# Fitting a minibinder to the surface of PaaD

The binder covers a patch built mostly from loops, where acidic side chains lie beside a tyrosine and a methionine. It belongs to the phenylacetic acid degradation protein PaaD from Alphaproteobacteria.

Target sequence: MENKVTVKQCANALLRNDSCTKNMGIELISVDEGQSVMQMKVRDDMLNGHNTAHGGMIFTLADSALAVACNSYNLPNVAEFCTINFLNPAYMDDILTAHATEVHQQGRNGLYDIHVFNQDKLKIAEFRGKTRQIKGQLVKTD

Starting minibinder, 66 residues: SIEGMSIEEKRRLVEALYAAGAIDKKRLQMLMQLLRLAEDGDREAAEIVVRKLELYVAEYRKRQQQ

Predicted structure:
Amino acid sequence: MENKVTVKQCANALLRNDSCTKNMGIELISVDEGQSVMQMKVRDDMLNGHNTAHGGMIFTLADSALAVACNSYNLPNVAEFCTINFLNPAYMDDILTAHATEVHQQGRNGLYDIHVFNQDKLKIAEFRGKTRQIKGQLVKTD
Amino acid sequence: SIEGMSIEEKRRLVEALYAAGAIDKKRLQMLMQLLRLAEDGDREAAEIVVRKLELYVAEYRKRQQQ
């Protein structure tokens, strides 16, 4: 027990000093090994000139889900290559939920799918992230 | 029901919600943009307007009962 780091401990360590995630109001809903669910309300300061959620805001939500999922093993990981497809617009006051799932792990390289839905289960975006494990531990055990 | 309203009736409801302070100017502008899209045949925009109006009416009624 005291020698094993939980997935929740890894997520908390990652998010504790993440001012970006905090300031955007991105919330951790759940975490498991190689999995995460993150959620965000679309605010009026997140809109583009067409009055829809800015693609960068949706990207950051999906990226936060990637980060929590890939760092769930107490082995630090960074995003190396990410793609996003925007499928439907999101609007102010929408609740967006990003679901991250590990698709593949080979050596230090991870591959993750992230799906973003609104409160009505409409798919807003698809995101794929390639991750790379770096040296060290997310939560120190010495 | 809001779903059964004409586009013109929905515009008047949006304006009434704004005048009552139930929604701010940014929400008014979003709803008017969606109504314009719906008038031009965008069925998804029409559905979004209904759901947003239902949300804002419900939130306003809740605040009036407190």

Nothing here is measured in a lab: every structure and every outcome is a computer prediction. Each trial applies swaps to the running best, initially the starting design. Residues belong to the binder unless marked as the target's.

## Trial 1

Problem: True or false: the K26R/Q33R/L34K/E44D variant binds less tightly than the running best.

Solution: True, it is predicted to bind less tightly. In the starting design's second helix, K26 rests against target D44, Q33 hydrogen-bonds to target N51, and L34 lies on target Y91; E44, in the third helix, grazes target N88. The variant has no reliable pose, perhaps because a charge replaces the greasy L34.

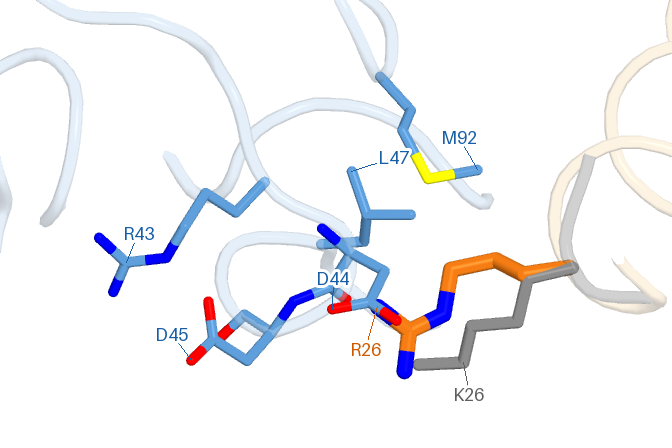
K26R overlaid on the earlier pose near target D44, L47 and M92, with the old side chain gray, the new one orange and target residues blue. These views use one predicted model apiece and draw its polar contacts as dashes; the text goes by what most predictions agree on, which may be fewer bonds.

## Trial 2

Problem: Will the target be bound less tightly after G4D/I7V/M30Q/L37D?

Solution: Yes, less tightly, the model predicts, and the placement becomes uncertain. Of the four, only M30 in the second helix has steady contacts, with target Y91 and M92. Polar glutamine may suit that hydrophobic pair poorly.

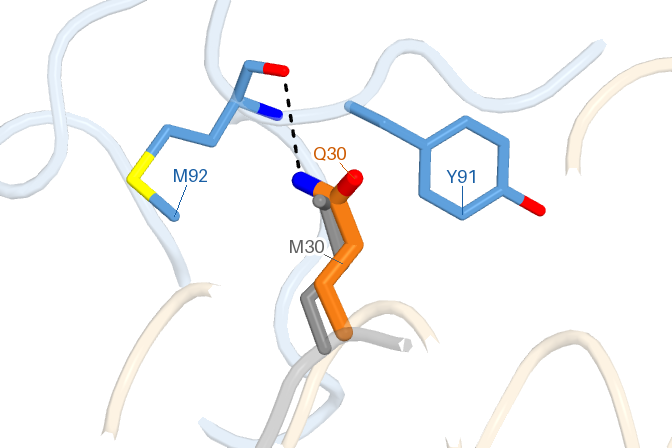
M30Q beside target Y91 and M92.

## Trial 3

Problem: Does the R27H/K52Y variant retain less affinity than the running best?

Solution: Yes, it is expected to retain less. R27, in the second helix, lies against target M92 and forms a salt bridge with target D93. K52, in the third, pairs with target D94 and hydrogen-bonds to the target's M92 backbone. Removing both positive charges may explain why no dependable pose emerges.

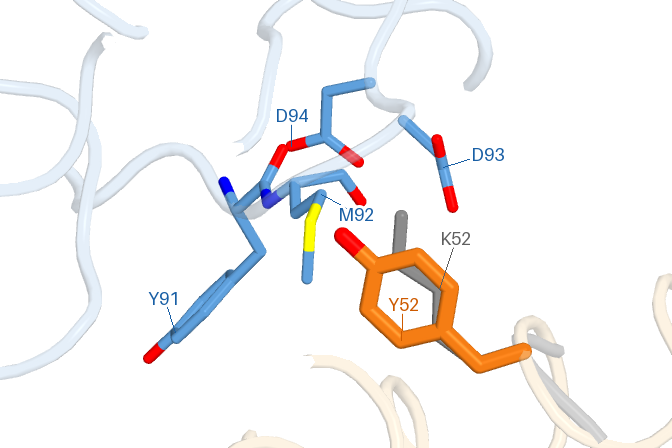
K52Y overlaid on the earlier pose near target M92, D93 and D94.

## Trial 4

Problem: Is it true that Q33H/K52R would leave binding unaffected?

Solution: Yes, predicted binding is essentially unaffected, and the running best stays. R52 keeps the lysine's contacts and adds one with target Y91, while H33 gives up the bond to target N51. As the pose shifts, R51 reaches target Y91 and L34 leaves it. Arginine appears able to do the lysine's job.

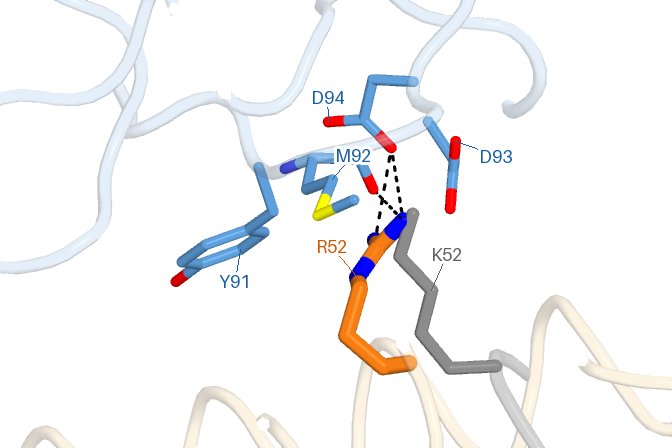
K52R beside target Y91, M92 and D94.

## Trial 5

Problem: In which direction does Q33N/R51K/K52Q shift affinity?

Solution: Downward; predicted affinity drops, with no trustworthy pose. N33 has less reach toward target N51, and K51 keeps the charge that R51 pairs with target D120. Neutral Q52 cannot form a salt bridge with target D94, a plausible cause.

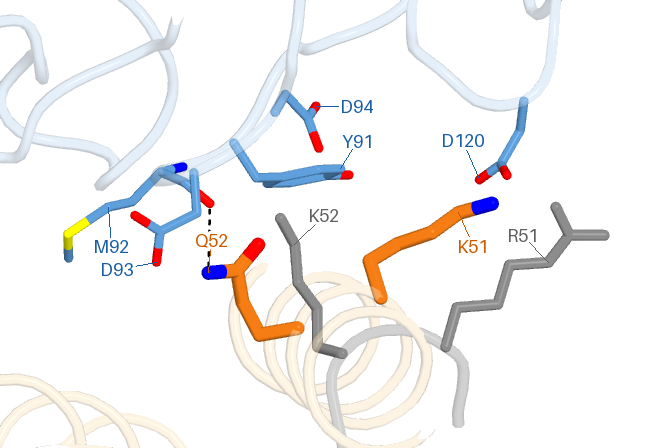
K52Q/R51K near target D93, D94 and D120.

## Trial 6

Problem: Does R27W/Y56D undermine what the running best already does well?

Solution: Yes, it undermines predicted binding and leaves the pose unresolved. R27 and the third helix's Y56 both engage target D93, the latter by a hydrogen bond. The swaps remove a positive charge and bring in a negative one, which probably repels that aspartate.

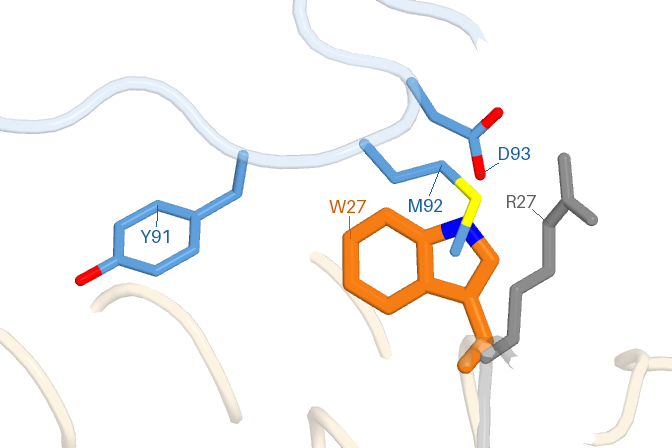
R27W overlaid on the earlier pose near target M92 and D93.

## Trial 7

Problem: True or false: the K26E/R27A/E44S/R51V variant binds less tightly than the running best.

Solution: True, modelled binding is weaker, and no position on the target is convincing. Three basic residues facing target D44, D93 and D120 disappear, one becoming an acid. The charge match with this surface likely suffers.

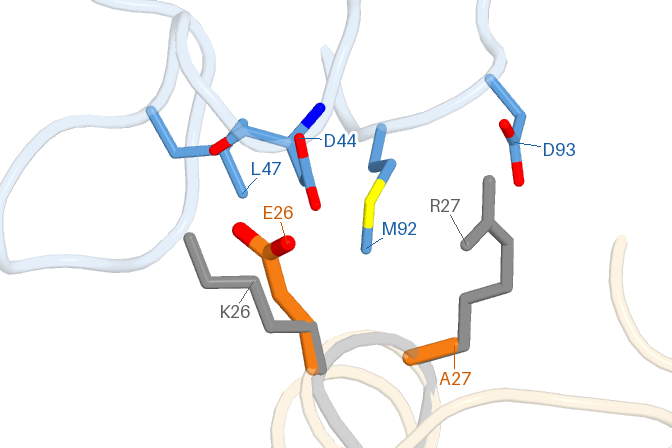
K26E/R27A overlaid on the earlier pose near target D44, M92 and D93.

## Trial 8

Problem: Will the target be bound less tightly after Q33T/I48P/K52Y?

Solution: Yes, by prediction, and the pose is in doubt. I48 sits against target Y91, and proline there could kink the third helix. T33 is also shorter than the glutamine that reaches target N51, and Y52 lacks the charge for target D94.

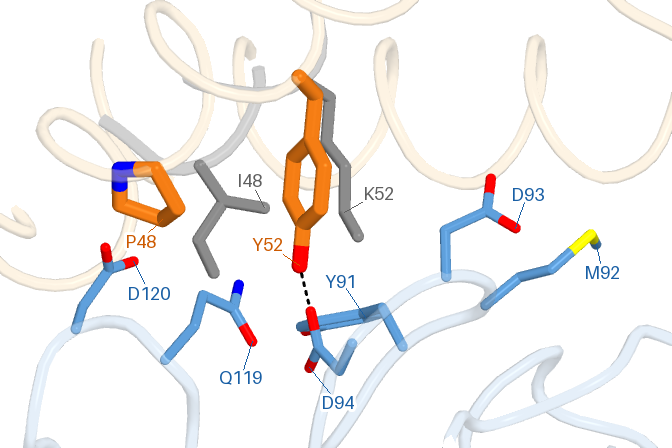
K52Y/I48P near target Y91, D94 and D120.

## Trial 9

Problem: Does the K26E/Q33H/L34D variant retain less affinity than the running best?

Solution: Yes, less in the model, which cannot place it reliably. Q33H was tolerated in trial 4, so suspicion falls on the new acids: E26 would face target D44, and D34 replaces a hydrophobic partner of target Y91.

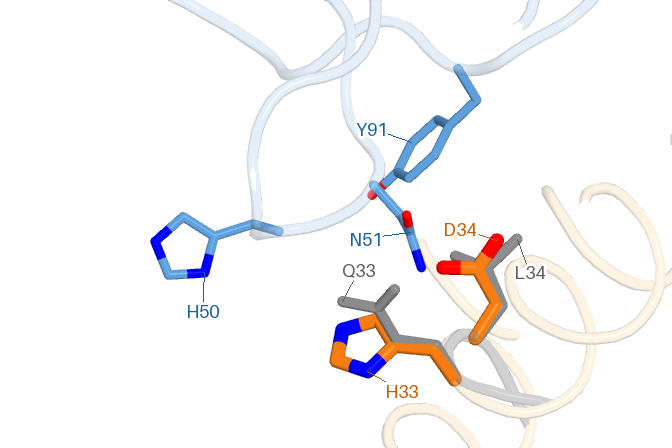
Q33H/L34D overlaid on the earlier pose near target H50, N51 and Y91.

## Trial 10

Problem: Is it true that M30Q/L34E/R51I/K52I would leave binding unaffected?

Solution: No, predicted binding drops, without a settled pose. Polar groups replace the hydrophobic ones on target Y91, while hydrophobic groups replace the charges at target D120 and D94. Either mismatch could be responsible.

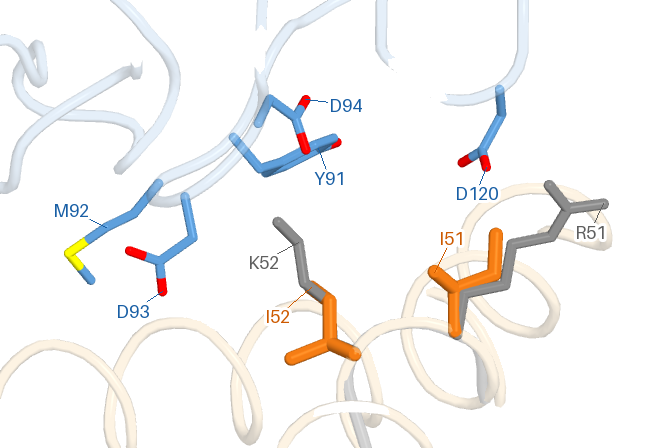
K52I/R51I overlaid on the earlier pose near target D94 and D120.

## Trial 11

Problem: In which direction does L34M/I48Q shift affinity?

Solution: Sharply upward in the prediction, making this the new running best. Both new side chains keep contact with target Y91. Q48 also lies against target L122 and hydrogen-bonds to the target's P89 backbone, which isoleucine's side chain cannot do. K52 settles onto target Y91, and D24 no longer sits near the like-charged target D44. The added bond may help, though neither swap is tested alone.

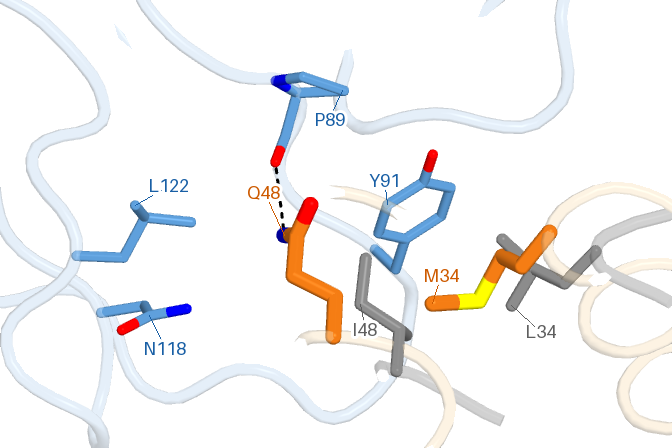
I48Q/L34M among target P89, Y91, N118 and L122.

## Trial 12

Problem: Does L28R/M34L/L37R/E44Q undermine what the running best already does well?

Solution: Yes, predicted binding weakens. L34 still touches target Y91, R37 gains a hydrogen bond to it, Q44 rests on target L122, and R28 makes no lasting contact. K52, however, comes off target Y91. New contacts evidently do not guarantee a better design.

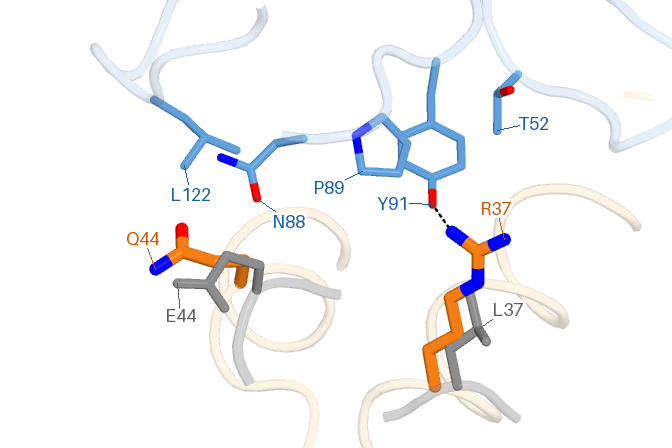
L37R/E44Q near target N88, Y91 and L122.

## Trial 13

Problem: True or false: the M30I/L37M/R51K variant binds less tightly than the running best.

Solution: True, computed binding is weaker. I30 trades target Y91 for target N51, M37 loses a faint touch on target Y91, and K51 forms a salt bridge with target D120. The pose shifts, pulling Q48 from target P89 and L122 and returning D24 toward target D44. These changes may outweigh new hydrogen bonds from Q33 and E44.

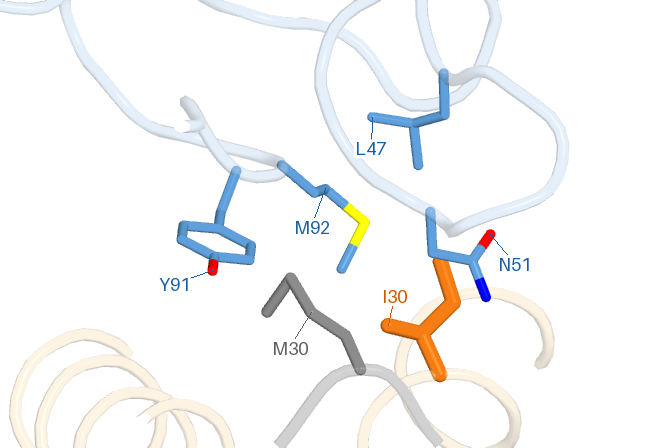
M30I among target L47, N51, Y91 and M92.

## Trial 14

Problem: Will the target be bound less tightly after R27F/L37I?

Solution: Yes, far less tightly by prediction, with no credible pose. L37 only brushes target Y91, so losing R27 is the likelier cause. Phenylalanine might cover target M92 but cannot pair with target D93.

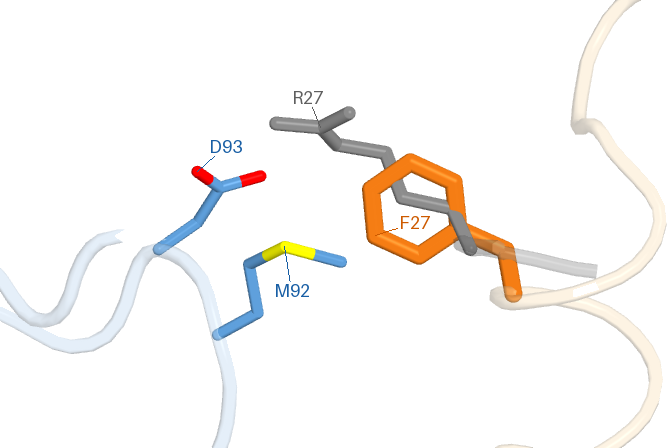
R27F beside target M92 and D93.

## Trial 15

Problem: Does the R12Q/E44Q/R51K variant retain less affinity than the running best?

Solution: No, it is predicted to hold more and becomes the running best. Q12, in the first helix, has no steady contact, Q44 still skims target N88 and L122, and K51 stays against target D120. Q48 moves its hydrogen bond from target P89 to target N118, and both Q48 and K52 leave target Y91. The contacts do not explain the gain.

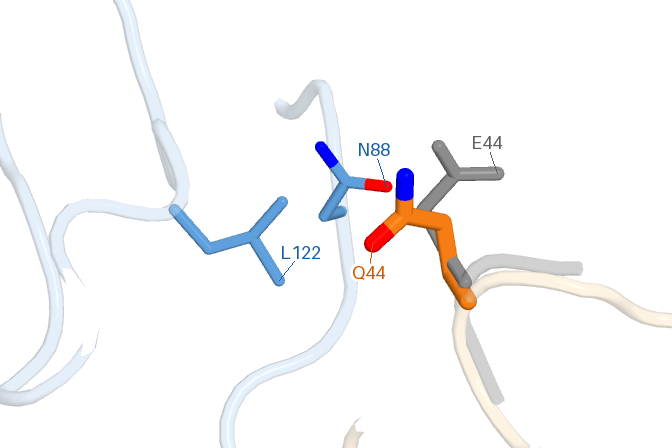
E44Q beside target N88 and L122.

## Trial 16

Problem: Is it true that R27T/Q48V would leave binding unaffected?

Solution: No, modelled binding falls steeply and the pose becomes unreliable. Threonine cannot reproduce the salt bridge to target D93, nor valine the hydrogen bond to target N118. Both helices probably lose an anchor.

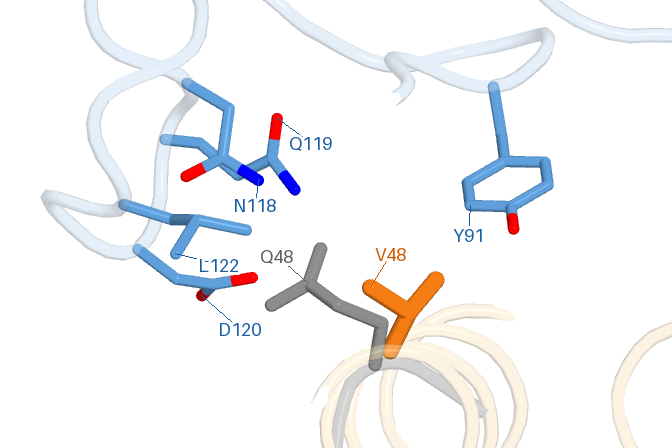
Q48V overlaid on the earlier pose near target Y91, N118 and L122.

## Trial 17

Problem: In which direction does R27Y/M30I/M34S shift affinity?

Solution: Far downward in the model, with no clear placement. Y27 lacks the charge for target D93, and small, polar S34 offers little to target Y91. I30 was compatible with a defined pose in trial 13, so it seems the least likely cause.

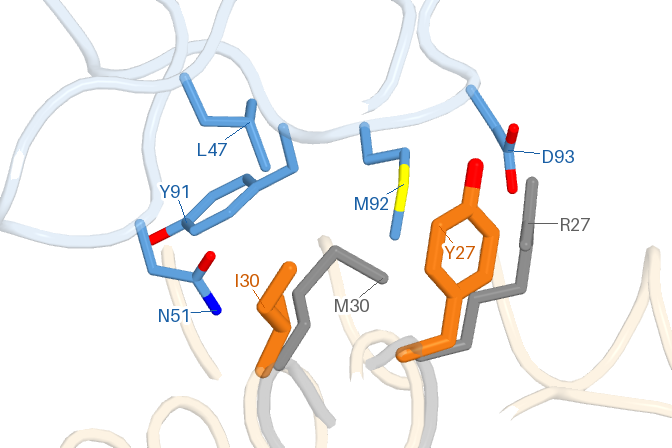
M30I/R27Y overlaid on the earlier pose near target Y91, M92 and D93.

## Trial 18

Problem: Does Q29T/M30Y/Q48K undermine what the running best already does well?

Solution: Yes, predicted binding suffers greatly, and the pose is uncertain. Q29 has no steady partner. A ring at position 30 may crowd target Y91 and M92, while K48 may fit poorly where a neutral amide meets target N118 and L122.

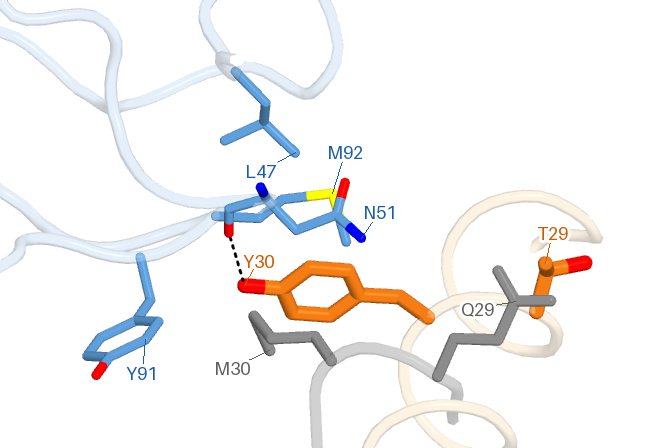
M30Y/Q29T near target N51, Y91 and M92.

## Trial 19

Problem: True or false: the M30I/R36E/E39R/V49A variant binds less tightly than the running best.

Solution: False; it is predicted to bind more tightly and becomes the running best. I30 again touches target N51 and M92, while the other three make no steady contact. K26 gains a hydrogen bond to target N51, Q44 settles on target L122, and Q48 returns from target N118 to the target's P89 backbone. Given trial 13, the value of M30I may depend on its companions.

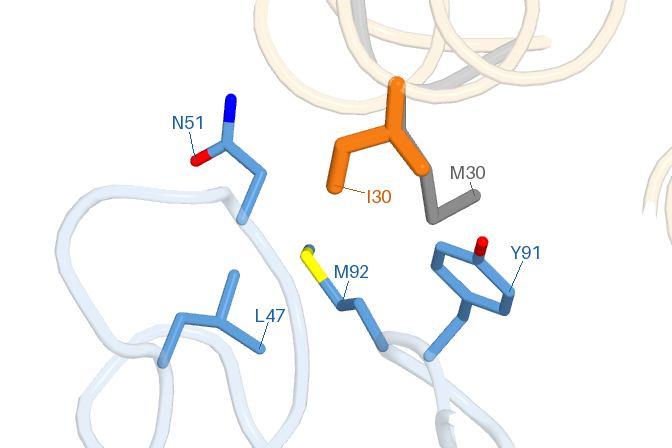
M30I beside target L47, N51, Y91 and M92.

## What this target wants

The best design overall carries the swaps from trials 11, 15 and 19. It has a confidently modelled interface and far stronger predicted binding than the start.

Final sequence: SIEGMSIEEKRQLVEALYAAGAIDKKRLQILMQMLELARDGDRQAAEQAVKKLELYVAEYRKRQQQ

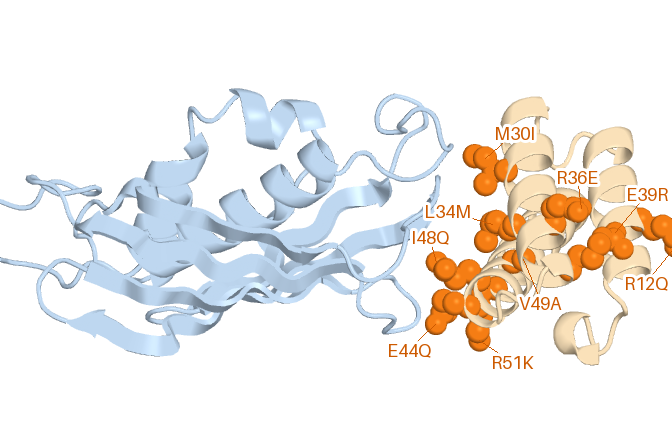
The final complex, with the target pale blue, the binder pale orange and side chains that differ from the start as orange spheres.

Most swaps came in groups, so rules for single positions are inferences. The predictions favor positive charges facing the target's aspartates: R27 at D93, lysine or arginine at position 52 for D94, and either at position 51 beside D120. Every variant lacking R27 fared worse.

They also favor nonaromatic hydrophobic residues, methionine or isoleucine at position 30 against target M92 and methionine or leucine at 34 against target Y91. Glutamine suits position 48, where it can cover target L122 and hydrogen-bond to target P89 or N118. Around this core, K26 and Q33 bond to target N51, Q33 also to the target's H50 backbone, and Y56 to target D93, while Q44 rests on target L122.

The predictions argue against acids at 26 or 56, polar or charged residues at 30 or 34, a bulky ring at 30, proline, valine or lysine at 48, and any loss of positive charge at 27 or 52.